The target is a chorismate mutase from a bacterium of the Terrabacteria group, an enzyme that converts chorismate to prephenate on the way to phenylalanine and tyrosine. The site is built mainly from helices and loops. One helix runs through R26, T30, E31 and A34 and leads into a highly charged loop spanning K37 to R42. Q65 to Y68 form one border, and E2 and Y96 to G98 another.

Target sequence: METVKAFRGATTVDANTREAILAATRELLTEMIARNKIDPRRVISVFFTATPDLNAAFPAEAARQLGYNDWALLDSVEMAVPGSLPRCIRVLIHAYHGGPGQEVQHVYLREAKTLRPDRVAARD

The binder is a nanobody of 115 residues, which starts as: QVQLQESGGGLVQAGGSLRLSCAVSGISIRDAIMYWYRQAPGKQRELVAIILSSGYTRYADSAKGRFTISRDNTKNTVYLQMDNLKPEDTAVYYCNALLDSRDYWGQGTQVTVSS

Structure prediction before any mutation:
């Protein structure tokens, strides 16, 4: 029986440019799909946030570049909390996902690896 | 009945090349995500390459620049071109397909790289 699962991911972008934003987002989405065996045809929704210093492109465009034009996508700005990680893109995916034997793997890339402690319940 | 059949493995000298094929029957790969994994003796299975239905590809660090995954939807086949092979590439290579939340595996093909 399929159940709905939530998958979190984050990465950082080297520069506030269209290609840098889209390349980093494609990388993150592809890792989330690969590590979790997410079936793109079973995706319900994908939410993106970008810190305010990233405004040269919509991260959701990366999903369309990967061919996922039918996904329900939403871009948003992340709250500008002082001291938080700059140039950060976060992704939240909801999808129907296989049985209970497959653990959800949240994905943190590049400088966003510093956010892994925020997922302490997934740590061994 | 879905079947993934790998071929093209064998013995090769270091620095050589091999092209692996994965012929798929029972499903169309057009909308599938296709993977190559490998497993060396005594080691865990590891991802080598992924190709999305859109054609977007990604590689493990150990494969970047040397291996190329590709797909031919009309032949329902996925390929792994492996160049500049090294002894540490010795492993059983597995084709894997994800479609409609189902995970299909081939039986594997042995690649052996001699020094």
């Amino acid at each position: 029986m399929e159940t709905v699962k939530a998958f979190r991911g984050a990465t950082t972008v080297d520069a506030n440019t269209r290609e840098a934003i889209l390349a980093a987002t494609r990388e993150l989405l592809t890792e989330m799909i690969a590590r979790n065996k997410i079936d793109p045809r079973r995706v319900i929704s994908v939410f993106f946030t970008a810190t305010p210093d990233l405004n040269a492109a919509f991260p959701a465009e990366a999903a369309r570049q990967l061919g996922y034009n039918d996904w329900a996508l939403l871009d948003s700005v992340e709250m500008a909390v002082p001291g938080s990680l700059p140039r950060c893109i976060r992704v939240l995916i909801h999808a129907y996902h296989g049985g209970p034997g497959q653990e959800v793997q949240h994905v943190y890339l590049r400088e966003a690896k510093t956010l892994r402690p925020d997922r302490v319940a997934a740590r061994d | 009945q879905v079947q993934l059949q790998e071929s093209g493995g064998g013995l090769v000298q270091a620095g050589g090349s091999l092209r692996l094929s994965c012929a798929v029957s029972g499903i169309s790969i057009r909308d599938a995500i296709m993977y190559w994994y490998r497993q060396a003796p005594g080691k865990q299975r590891e991802l080598v390459a992924i190709i999305l239905s859109s054609g977007y590809t990604r590689y493990a660090d150990s494969a970047k620049g040397r291996f190329t995954i590709s797909r031919d939807n009309t032949k329902n086949t996925v390929y792994l071109q492996m160049d500049n092979l090294k002894p540490e590439d010795t492993a059983v290579y597995y084709c894997n397909a994800l479609l409609d939340s189902r995970d299909y595996w081939g039986q594997g093909t042995q690649v052996t790289v001699s020094s």

Residues are numbered sequentially along each chain, not by an antibody scheme. All structures and outcomes here are computed predictions, and real binding may differ. Each round makes substitutions in the parent, the best design up to that point.

The first round changes S to T at position 54, in CDR2. Given this substitution, the binder is predicted to bind the target better. Serine hydrogen-bonds to the backbone of target L66. Threonine keeps that bond and also rests against L66 and G67, so its extra methyl group probably adds packing at no cost to the polar contact. T54 is carried forward.

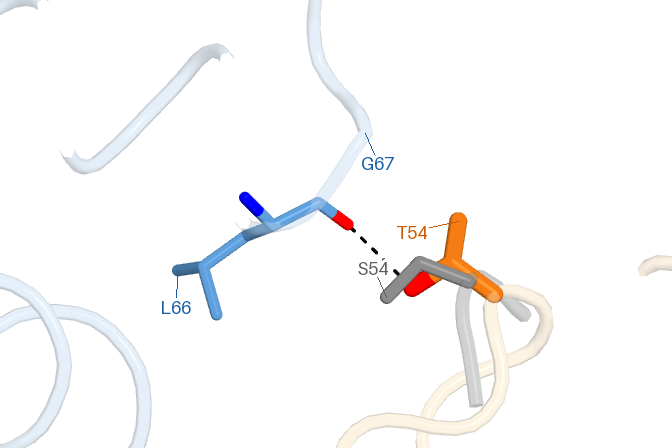
S to T at position 54 beside target L66 and G67, with the old side chain in gray, the new one in orange and target residues in blue. Throughout, dashed lines are the polar contacts of just the one model drawn; the text counts only contacts that most of the models share.

R to S at position 58, also in CDR2, yields a binder expected to grip about as firmly as the parent. Arginine lies against target E27 and T30 and forms salt bridges with E27 and E31, whereas serine only hydrogen-bonds to E31. Exposed ion pairs often do little more than repay the cost of displacing water, which may be the case here. The parent stays.

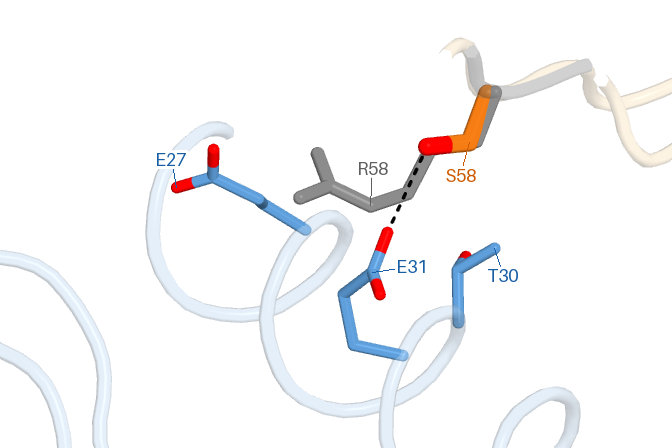
R to S at position 58, with target E27, T30 and E31.

In the model, L to Y at position 98 together with S to T at position 101 leaves the binder far worse at binding. In the parent's CDR3, L98 contacts target K37 and D39, while S101 hydrogen-bonds to target E2 and, through its backbone, to D39. The variant cannot be placed reliably on the target and is dropped. Crowding by the aromatic ring or the branched threonine is plausible, but neither can be singled out.

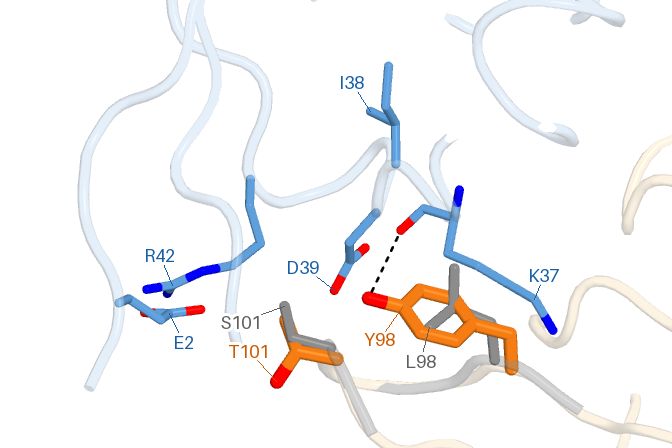
L to Y at position 98 and S to T at position 101, with target E2, K37, I38, D39 and R42.

With D to H at position 100, in CDR3, the modelled complex appears less stable than the parent's. Aspartate sits near the like charge of target D39, but it bonds to that residue through its backbone and forms a salt bridge with target R41. Histidine touches and hydrogen-bonds to R41, which seems too little to replace both interactions. The substitution is not kept.

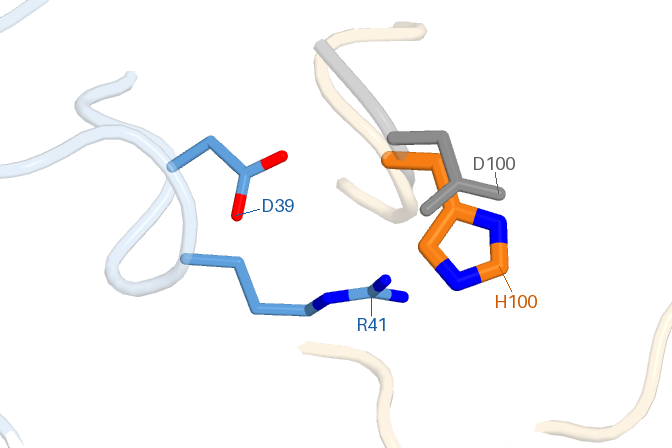
D to H at position 100, with target D39 and R41.

If the binder is given S to N at position 101, it is expected to bind better. Asparagine preserves serine's bonds to target E2 and D39, adds one to the backbone of target Y96, and nestles among target E2, R42, H97 and G98. The longer amide apparently reaches a polar niche that serine leaves empty. Elsewhere, binder L52 loses contact with target L66, and binder R58 loses its salt bridge to target E27. N101 joins the parent.

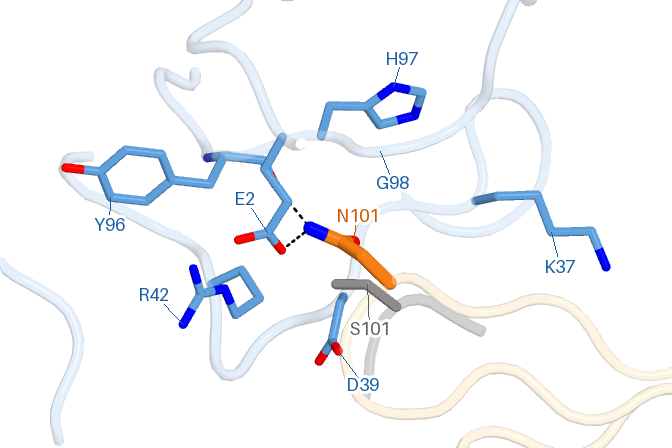
S to N at position 101, among target E2, D39, R42 and Y96 to G98.

D to H at position 100, repeated in this new parent, gives a predicted grip about as firm as before. Both residues make the backbone hydrogen bond to target D39, and histidine removes the clash of like charges. The aspartate in this parent has no salt bridge with target R41 to lose, which may be why the exchange is now tolerated. The parent is unchanged.

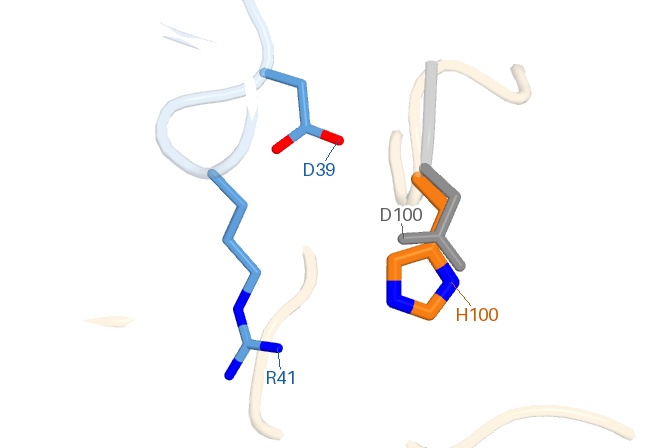
D to H at position 100, beside target D39 and R41.

D to N at position 103, in CDR3, appears in the model to leave binding no better or worse. A salt bridge with target K37 becomes a hydrogen bond, suggesting that a neutral polar partner can serve the lysine from this position. D103 remains.

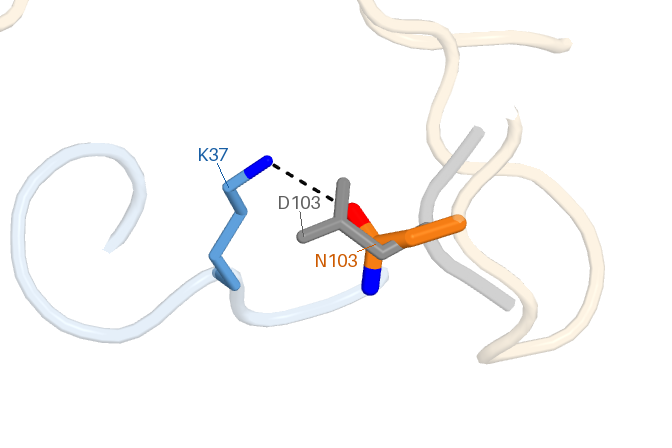
D to N at position 103, with target K37.

Carrying T to I at position 57 and R to S at position 58, the complex is computed to be about as stable as the parent's. Neither residue at 57 holds a steady contact with the target. At 58, arginine's packing against target E27 and T30 dwindles to a glancing touch on T30, while binder T54 gains contact with target Y68. These small shifts may cancel, and the pair is not adopted.

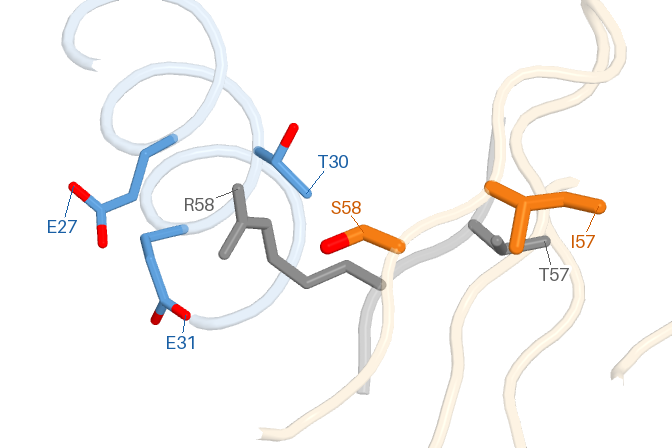
T to I at position 57 and R to S at position 58, with target E27, T30 and E31.

Given I to T at position 50, in CDR2, and D to H at position 100, the binder is predicted to bind better. Threonine sits against target A34, as isoleucine does. Histidine keeps the backbone bond to target D39, removes the repulsion there and hydrogen-bonds to target R41. Binder L47 and D103 also gain packing against target A34 and K37 respectively, although binder R58 now lies near the positive charge of target R35. Histidine alone makes no clear difference in this parent, so the gain seems to need T50, by itself or in combination. Both are carried forward.

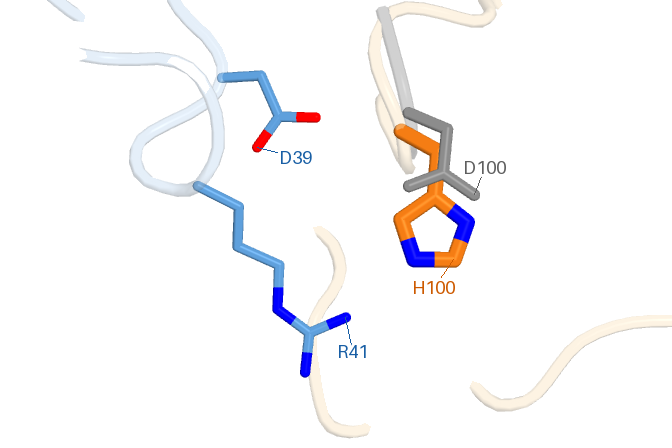
D to H at position 100, shown with target D39 and R41.

D to E at position 103 yields a binder modelled to hold on about as firmly as the parent. The longer acid keeps both the packing and the salt bridge with target K37. Binder Y37, in the framework, gains a hydrogen bond to that lysine, while binder L47 and H100 lose their links to target A34 and R41. The position seems tolerant of length, and the parent stands.

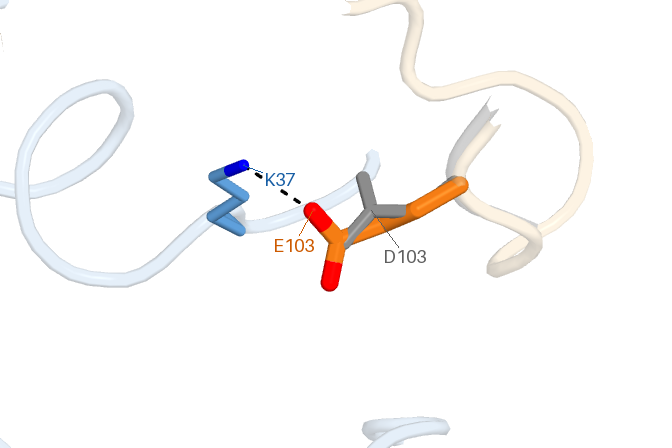
D to E at position 103, with target K37.

In the model, I to D at position 33, in CDR1, together with R to H at position 58 leaves the binder far worse at binding. In the parent, binder I33 rests on target P40, and binder R58 touches target T30 and A34 and pairs with E31. No reliable arrangement of the complex emerges for the variant, and it is discarded. Putting a carboxylate against a nonpolar proline ring is a plausible cost, but the histidine may contribute too.

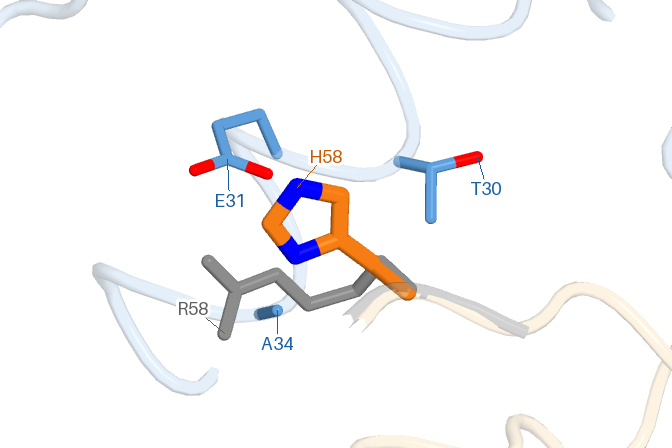
R to H at position 58, laid onto the parent's pose, with target T30, E31 and A34.

When T to I at position 57 and R to S at position 58 return in the present parent, the predicted complex appears more stable. Position 57 only grazes target T30 either way. Serine trades arginine's packing and salt bridge for a hydrogen bond to target E31, and ends the close approach to target R35. That repulsion is absent from the earlier parents in which serine makes no difference, so its relief may explain the gain, though I57 could share the credit. Binder Y35 gains a bond to the backbone of target A34, and binder L52 shifts from target Y68 to target I33, while binder L47 and H100 let go of target A34 and R41. Both substitutions are kept.

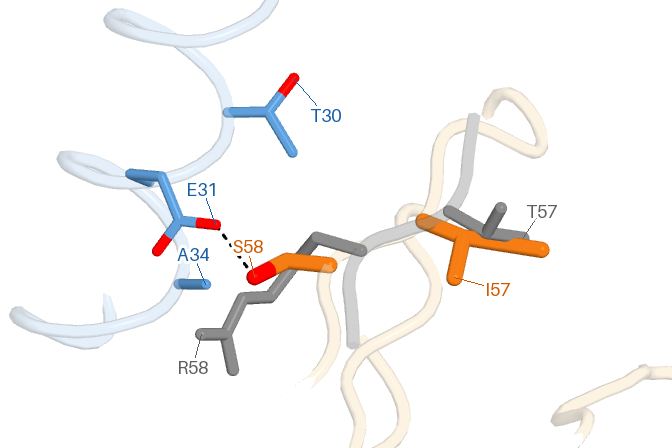
T to I at position 57 and R to S at position 58, with target T30, E31 and A34.

If the binder receives S to D at position 58, it is expected to bind far worse. Serine's hydroxyl can donate a hydrogen bond to target E31, whereas aspartate would confront that acid with another negative charge. Repulsion is a reasonable inference, although the model finds no dependable placement to confirm it. S58 stays.

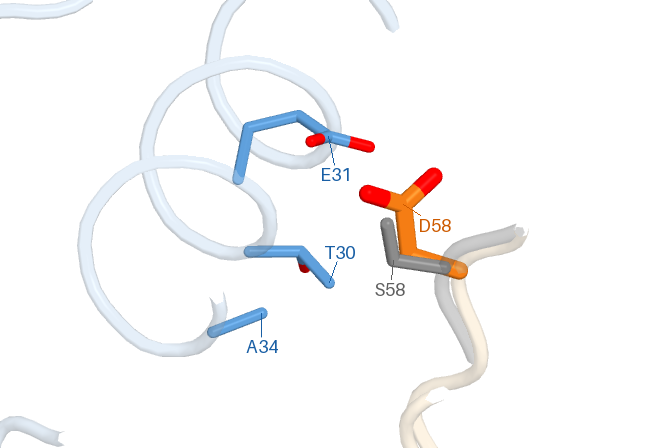
S to D at position 58, laid onto the parent's pose, with target T30, E31 and A34.

S to K at position 58 with N to E at position 101 yields a far weaker predicted grip. The variant has no well-defined binding mode and is set aside. Glutamate would bring extra length and a negative charge into asparagine's niche beside target E2, and lysine might revive the repulsion with target R35. The two effects cannot be separated.

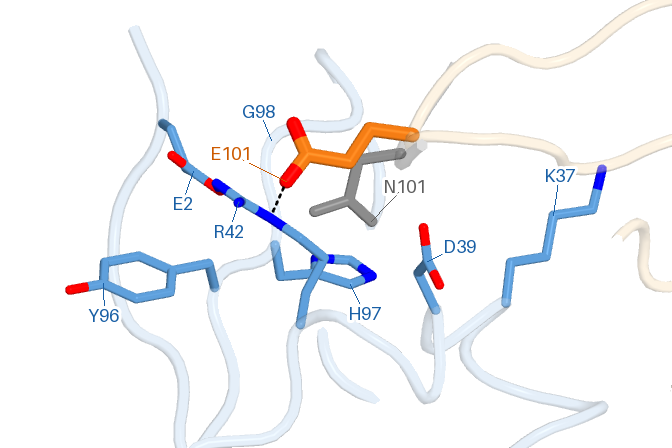
N to E at position 101, among target E2, D39, R42 and Y96 to G98.

N to E at position 96, at the base of CDR3, appears in the model to make the binder far worse at binding. Asparagine's hydrogen bond to target K37 becomes a salt bridge with added packing. However, binder D103 loses its hold on the same lysine, and binder Y56 loses a bond to the backbone of target Q65. The new acid seems to compete for a partner already engaged and may be costly to bury, though the contacts alone do not explain so large a loss. N96 is retained.

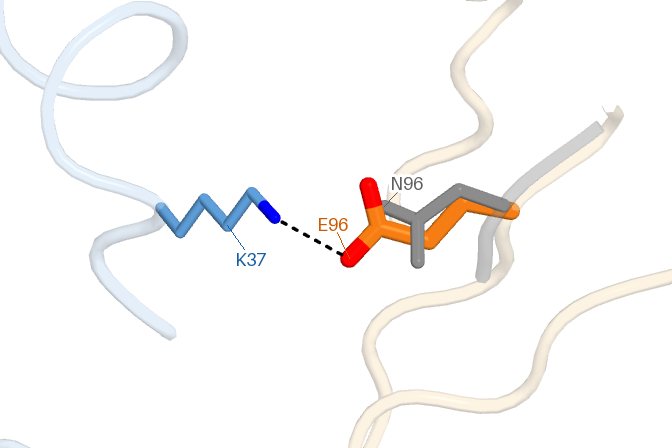
N to E at position 96, with target K37.

Carrying Y to T at position 35, in CDR1, and L to M at position 98, the complex is predicted to be less stable than the parent's. Tyrosine lies against target A34 and K37 and bonds to the backbone of A34, while the short threonine makes no steady contact. Methionine keeps leucine's contacts with target K37 and D39. Other contacts shift in both directions, including the loss of binder I33 from target P40. The missing ring is the likelier cause, though it is not tested alone, and neither substitution is kept.

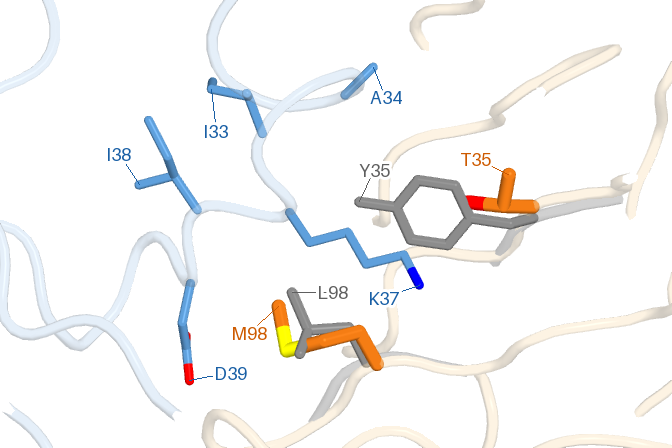
Y to T at position 35 and L to M at position 98, with target I33, A34 and K37 to D39.

The best design overall comes from the twelfth round and is predicted to bind far better than the starting nanobody, with a confidently modelled interface. It carries T50, T54, I57, S58, H100 and N101.

Final sequence: QVQLQESGGGLVQAGGSLRLSCAVSGISIRDAIMYWYRQAPGKQRELVATILSTGYISYADSAKGRFTISRDNTKNTVYLQMDNLKPEDTAVYYCNALLHNRDYWGQGTQVTVSS

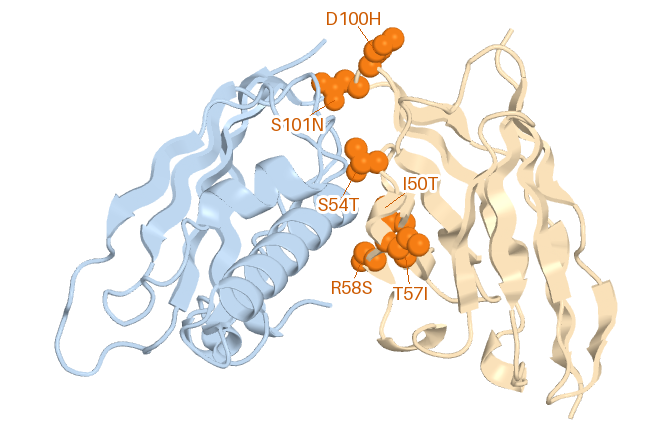
The whole final complex, with the target in pale blue, the binder in pale orange and the side chains that differ from the start as orange spheres.

The predictions favor a binder that surrounds target K37 with a mixture of packing and polar groups: tyrosines at 35 and 37, leucine at 98, a neutral amide at 96, and an acid or amide at 103. Along the rest of that loop, binder I33 covers target P40 and binder D31 pairs with target R41. The binder's backbone at 100 and 101 holds target D39, and asparagine at 101 reaches the niche between target E2 and Y96 to G98. In CDR2, the predictions favor threonine at 54 against target L66, with binder L52 and Y56 packing alongside. T50 with H100, and I57 with a small, neutral S58, are favored as pairs, and the second pair helps only once the first is present.

The substitutions to avoid most clearly are acids at binder positions 58 and 96. Acids at 33 or 101, loss of the ring at 35, and tyrosine at 98 with threonine at 101 are also suspect, as are histidine and lysine at 58, although each is seen only in a double substitution. For all the charge on this site, the predicted gains accompany neutral side chains that pack and hydrogen-bond, and a new salt bridge is no assurance of improvement.